# Nanobody design against a Fervidicoccus DUF429 domain-containing protein

Target, the DUF429 domain-containing protein: MNSDLGKNRNLNLVTEKIMVFGIDLSLNRPSSICLHSWNEKKLQLVKVDGEEAILSVILSKSEDYDYLLVAIDAPLSLNEESGFRDLDRLALSLGCKVLPISMEPMKKLAETGSRLSMRIKNLLKNAIVFETHPWSAAKLLGFSNTEEMVEKILGIHLRGDDADAAACCLVGSMLLLGKAAELVSEDGEDIFVIPEVVQ

Starting nanobody (VHH), numbered sequentially: DVQLVESGGGVVQPGGSLRLSCVASGYDFSLFSFGWYRQAPGKEREKVAHIGIFGYTNYADSAKGRFTISRDESKNTVYLQMNSLRPEDTAAYYCRAYDRTGGNAYWGQGTLVTVSS

The structures and binding outcomes described here were all computed, not measured.

Mutant 1. Tyr98→Trp replaced a CDR3 residue that lay against the target's Gly188 and Glu189 and hydrogen-bonded to the Asp187 backbone. The replacement was predicted to boost binding, and the mutant became the parent, the design on which further replacements were made. Trp98 kept the Asp187 and Gly188 contacts and added a hydrogen bond to Glu189, so a larger ring that still carried a donor probably suited this acidic loop. The backbone of binder residues 53 to 55 also gained bonds to the target's Glu182, while the framework lost some of its own.

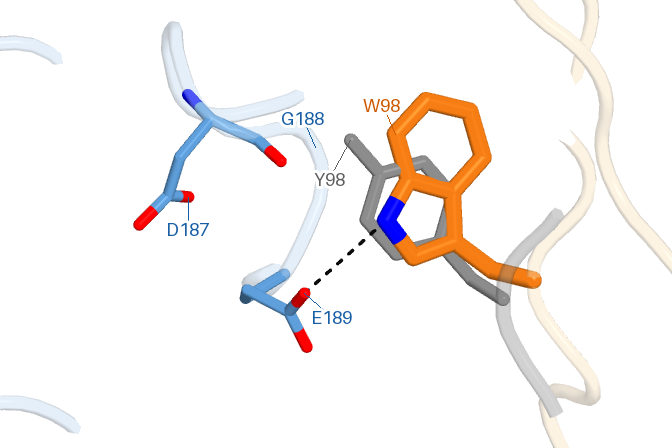
Tyr98→Trp beside Asp187, Gly188 and Glu189, with the old side chain in gray, the new one in orange and target residues in blue. Dashes in these pictures mark polar contacts in a single prediction; the text follows the consensus of the predictions, so the two can differ.

Mutant 2. Arg100→Gln altered a CDR3 side chain that hydrogen-bonded to the target's backbone at Gly188 and Glu189 and rested on Ile191. The mutant ranked far lower. No reliable binding mode emerged, perhaps because glutamine lacked arginine's reach and positive charge beside the acidic loop.

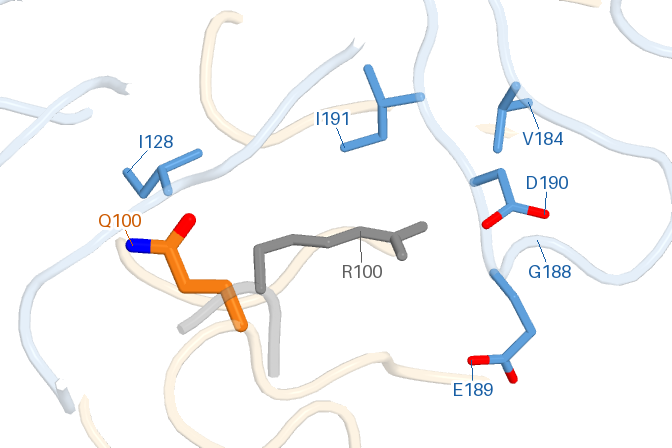
Arg100→Gln laid onto the parent's pose, near target Gly188, Glu189 and Ile191.

Mutant 3. Asp28→Thr changed a CDR1 residue that only grazed the target's Tyr67. This mutant was predicted to bind better and became the parent. Thr28 made no lasting contact with the target. Elsewhere, the binder's Thr101 picked up the target's Asn126, and several hydrogen bonds came and went. The contacts did not explain the gain, which may have been indirect.

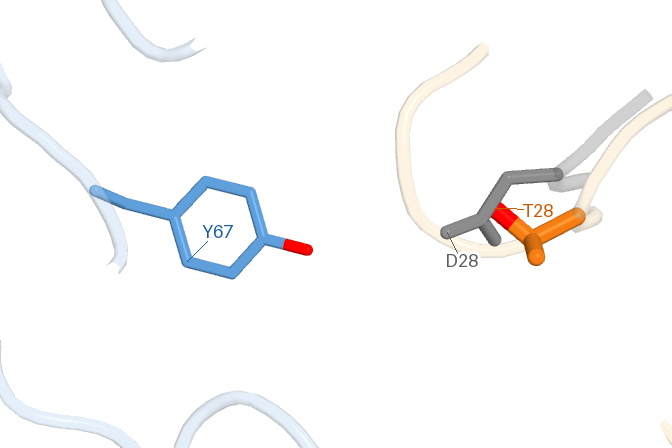
Asp28→Thr near target Tyr67.

Mutant 4. Thr101→Phe was made in CDR3, where threonine sat against the target's Asn126 and Ile128. It was predicted to diminish binding. Phe101 reached a broad, mostly hydrophobic patch including Ile128, Phe130, Leu175, Ile191 and Val193, but the binder shifted, and framework residues Tyr37 and Lys47 lost bonds to the target backbone. Threonine's compact shape probably fitted the original arrangement better.

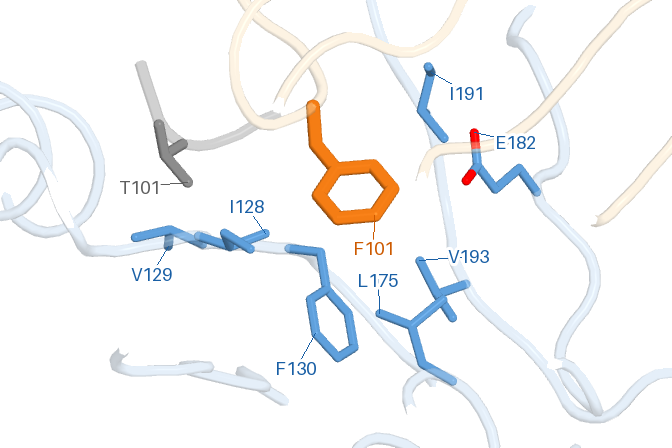
Thr101→Phe among target Ile128, Phe130, Leu175 and Ile191, with the parent laid onto the mutant's pose.

Mutant 5. Phe54→Gln replaced a CDR2 ring that leaned on the target's Leu175, Leu176 and Glu182, while its own backbone bonded to Glu182. The mutant ranked much higher and took over as parent. Gln54 kept the Glu182 bond, lay against Lys7, Leu175 and Gly178, and hydrogen-bonded to the backbone of Leu175 and Leu176. Neighboring Ile53 traded the target's Ile128 for Leu175. The two leucines lay at the end of a helix, where free carbonyls probably welcomed an amide donor more than a nonpolar ring.

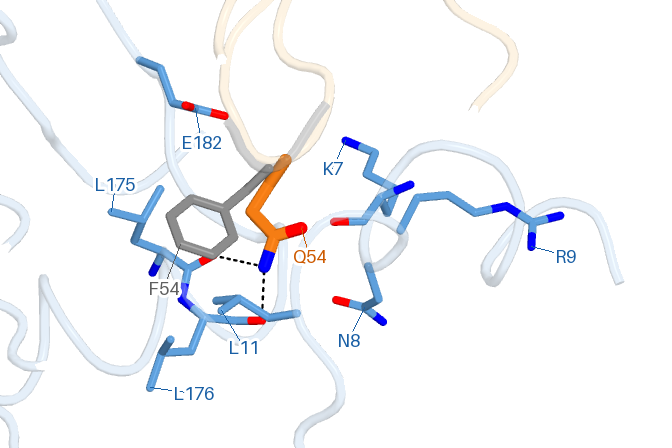
Phe54→Gln with target Lys7, Leu175, Leu176 and Glu182.

Mutant 6. Arg100→Phe removed an arginine that, in this parent, touched the target's Ile128 and Ile191 and bonded to the Gly188 backbone. Predicted binding was much worse. The mutant could not be placed on the target with confidence. A ring might have suited the isoleucines, but it offered neither a donor nor a charge.

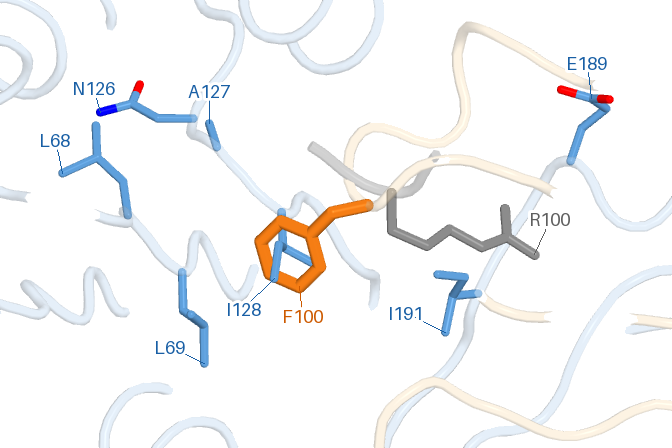
Arg100→Phe laid onto the parent's pose, near target Ile128, Glu189 and Ile191.

Mutant 7. Gly55→His added a side chain at a CDR2 position that just brushed the target's Glu182. The ranking was essentially unchanged, and the parent was kept. His55 made equally little contact, and the binder's Gln54 lost its bond to Leu175. There seemed to be room here, but little for histidine to engage.

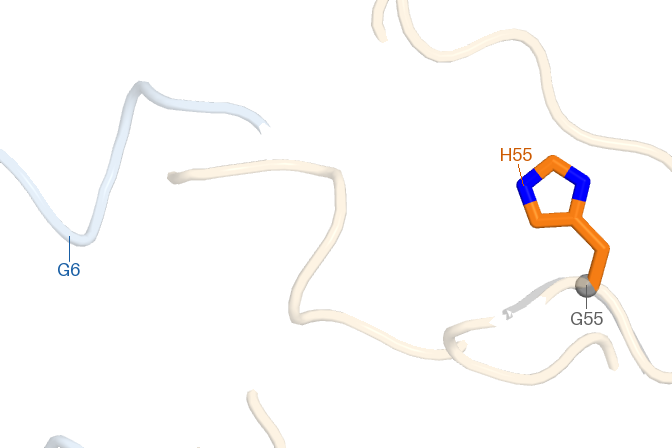
Gly55→His near target Gly6.

Mutant 8. Tyr56→Arg exchanged a CDR2 ring that lay across the target's Ala181, Glu182 and Glu196. The replacement was predicted to diminish binding sharply. Arg56 formed a salt bridge with Glu196, bonded to the Gly178 backbone and still touched Glu182, but it gave up Ala181. The binder's Gln54 also lost its Leu175 bond and Gly178 contact. An ion pair apparently could not make up for the flat ring.

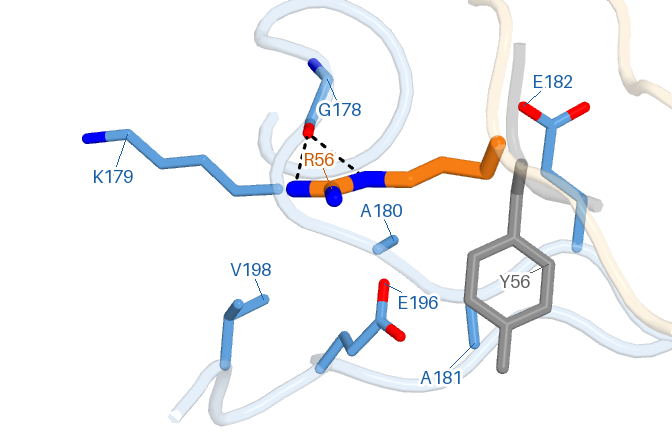
Tyr56→Arg with target Gly178, Ala181, Glu182 and Glu196.

Mutant 9. Tyr56→Asp put a short acid in place of the same ring over the target's Ala181, Glu182 and Glu196. The mutant was predicted to bind far worse. Asp56 touched Ala180 and Ala181 and bonded to the Glu182 backbone, but the binder moved, and Tyr37, Gln54 and Arg96 each lost a bond to the target. Repulsion from the glutamates may have contributed, but with both charges faring badly, loss of the ring was the likelier common cause.

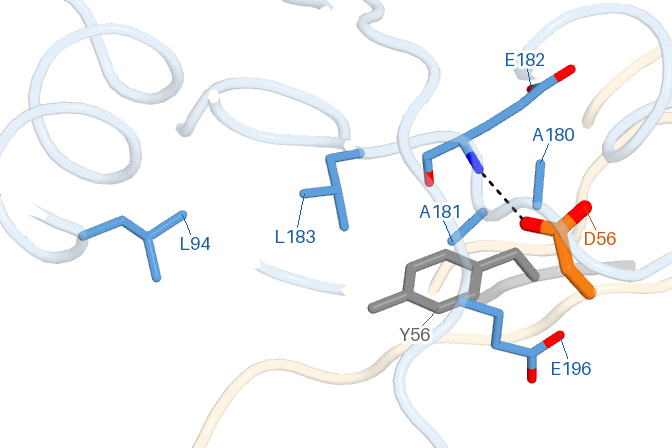
Tyr56→Asp near target Ala180, Ala181 and Glu182, with the parent overlaid.

Mutant 10. Thr101→Trp changed a residue now nestled against the target's Tyr67, Asn126 and Ile128. It ranked well below the parent. The prediction settled on no dependable complex, suggesting that the indole was too bulky for the space threonine occupied.

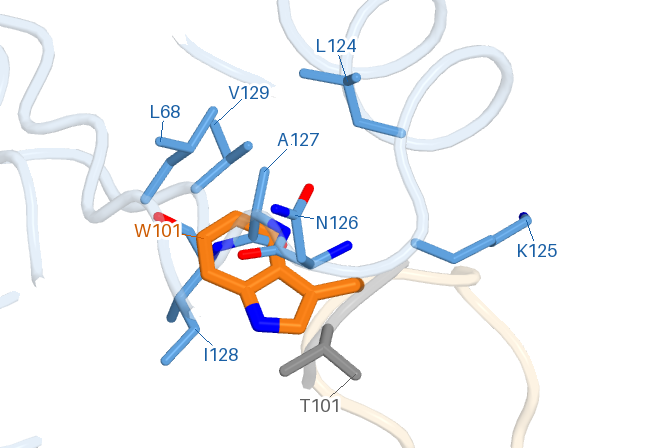
Thr101→Trp laid onto the parent's pose, near target Asn126, Ala127 and Ile128.

Mutant 11. Gln54→Tyr replaced the amide that bonded to the target's backbone at Leu175 and Leu176 and touched Lys7 and Gly178. A large drop in binding was predicted. Tyr54 rested on Asn10, Leu175 and Leu176 and kept the backbone bond to Glu182, but made neither bond to the helix end. The binder's Ile53 returned to Ile128. The hydroxyl, held on a rigid ring, probably could not stand in for the amide.

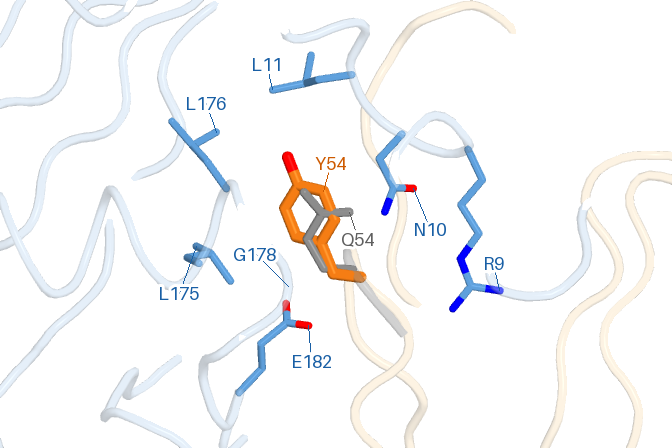
Gln54→Tyr with target Asn10, Leu175, Leu176 and Glu182.

Mutant 12. Arg100→Leu substituted a nonpolar side chain for the arginine spanning the target's Ile128, Ile191 and Gly188 backbone. The ranking fell steeply. The nanobody docked differently, with Leu100 on Ile153 and Met174. Together with the glutamine and phenylalanine results, this suggested that the original pose needed arginine's combination of length, donors and charge.

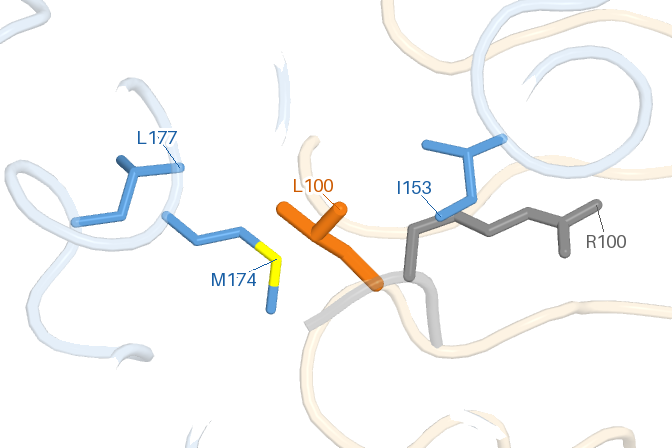
Arg100→Leu beside target Ile153, Met174 and Leu177, with the parent laid onto the mutant's pose.

Mutant 13. Thr101→Asn placed an amide of similar size where threonine met the target's Tyr67, Asn126 and Ile128. This mutant was predicted to bind much worse. It yielded no trustworthy pose, so bulk alone could not account for the results at this position. Threonine's branched shape and methyl group may have mattered against Tyr67 and Ile128.

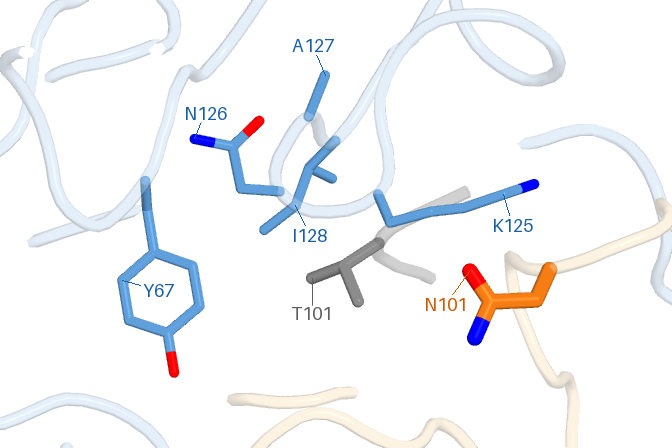
Thr101→Asn laid onto the parent's pose, near target Tyr67, Asn126 and Ile128.

Mutant 14. Gly52→Tyr introduced a ring at a CDR2 position in marginal contact with the target's Glu182. The replacement was predicted to diminish binding greatly. No convincing complex was found. The glycine may have let CDR2 approach the target's strand closely, or allowed a loop shape that tyrosine disfavored.

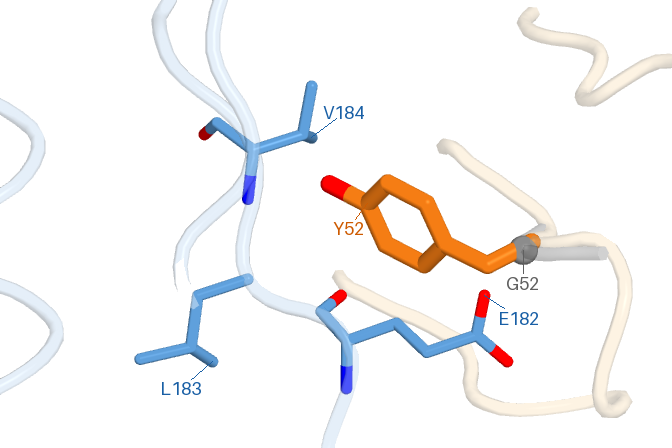
Gly52→Tyr laid onto the parent's pose, near target Glu182, Leu183 and Val184.

Mutant 15. Phe29→Tyr added a hydroxyl to a CDR1 residue with no persistent target contact. The mutant ranked about level with the parent and was not adopted. Tyr29 only skimmed the target's Tyr67, probably too lightly to matter.

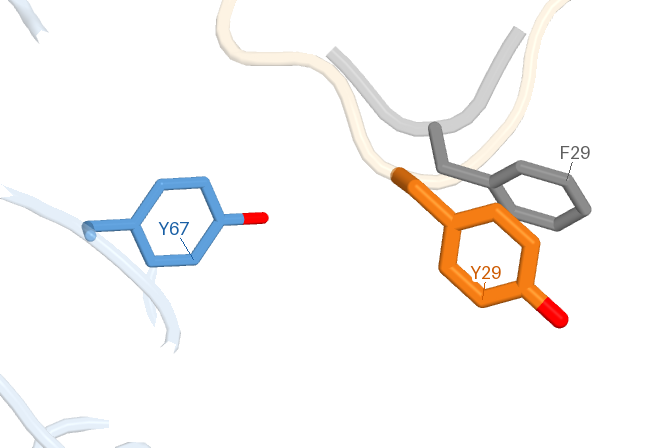
Phe29→Tyr near target Tyr67.

Mutant 16. Gln54→Glu kept the shape of the side chain bonded to the target's Leu175 and Leu176 backbone but made it an acid. The mutant ranked far lower. Its placement on the target was uncertain. A carboxylate cannot donate hydrogen bonds to carbonyls, and its charge was probably unwelcome at the helix end and near Glu182.

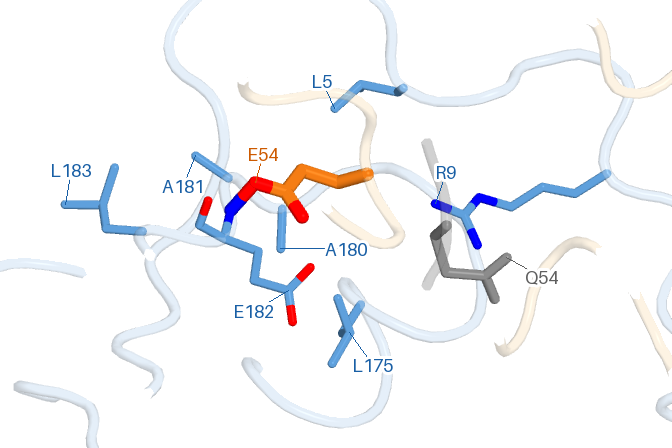
Gln54→Glu near target Arg9, Leu175 and Glu182.

Mutant 17. Gln54→Met offered a flexible, nonpolar side chain where glutamine touched the target's Lys7 and Gly178 and bonded to Leu175 and Leu176. It was predicted to bind worse. Met54 retained only contact with Leu175 and the backbone bond to Glu182. The loss was smaller than with tyrosine or glutamate, suggesting that a slim, neutral chain fitted but the amide's bonds were missed.

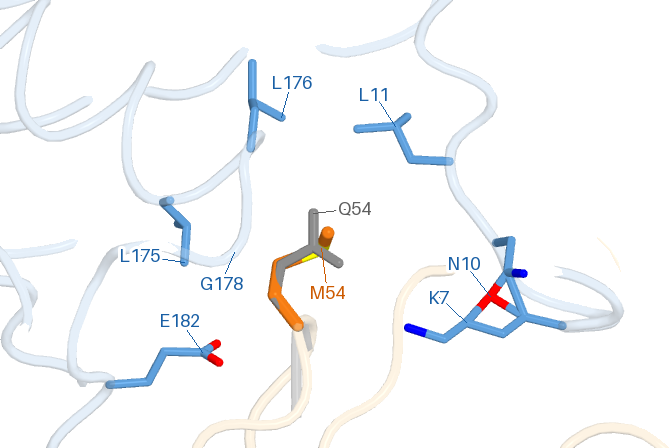
Gln54→Met with target Lys7, Leu175, Leu176 and Glu182.

Mutant 18. Leu31→Met lengthened a CDR1 side chain that rested on the target's Leu11 and Tyr67. Predicted binding hardly changed, so the parent stayed. Met31 kept both contacts and reached Ile128, while the binder's Gln54 lost its Leu175 bond. The patch seemed to accept either hydrophobic residue.

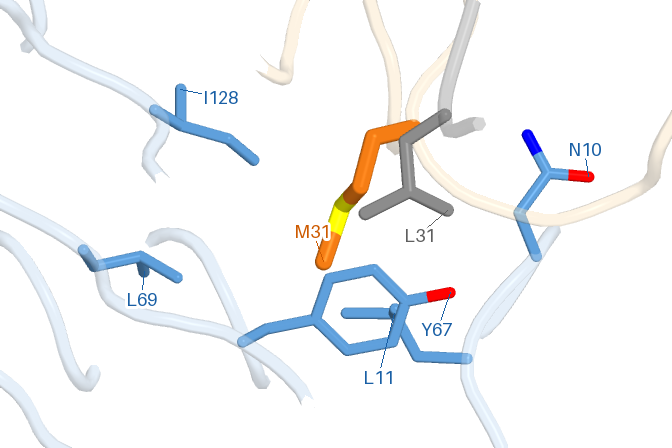
Leu31→Met with target Leu11, Tyr67 and Ile128.

The best design overall was mutant 5, carrying Asp28→Thr, Phe54→Gln and Tyr98→Trp. It ranked far higher than the starting nanobody, and its interface was predicted with confidence.

Final sequence: DVQLVESGGGVVQPGGSLRLSCVASGYTFSLFSFGWYRQAPGKEREKVAHIGIQGYTNYADSAKGRFTISRDESKNTVYLQMNSLRPEDTAAYYCRAWDRTGGNAYWGQGTLVTVSS

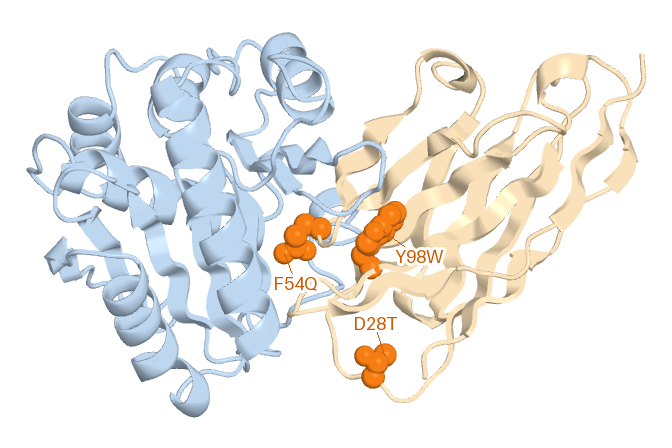
The final complex, with the target in pale blue, the binder in pale orange and side chains differing from the start as orange spheres.

The predictions favored a binder that gripped the target from the helix end at Leu175 and Leu176, along the Glu182 strand, to the acidic loop from Glu186 to Glu189. In CDR2, they favored a neutral amide donor at position 54, an aromatic ring at 56 and glycine at 52. In CDR3, they favored tryptophan at 98 to bond with the loop, arginine at 100 to bridge the loop and nearby isoleucines, and compact threonine at 101. The binder's Tyr37, Lys47, Asn58 and Arg96 supplied further polar contacts but were never varied. Position 31 accepted leucine or methionine, threonine outranked aspartate at 28, and the replacements at 29 and 55 made little difference.

The predictions argued against rings or an acid at 54, either charge at 56, bulk at 52, and every replacement tried at 100 and 101. New hydrophobic contacts or a salt bridge did not improve predicted binding when they came at the cost of existing bonds to the target's backbone.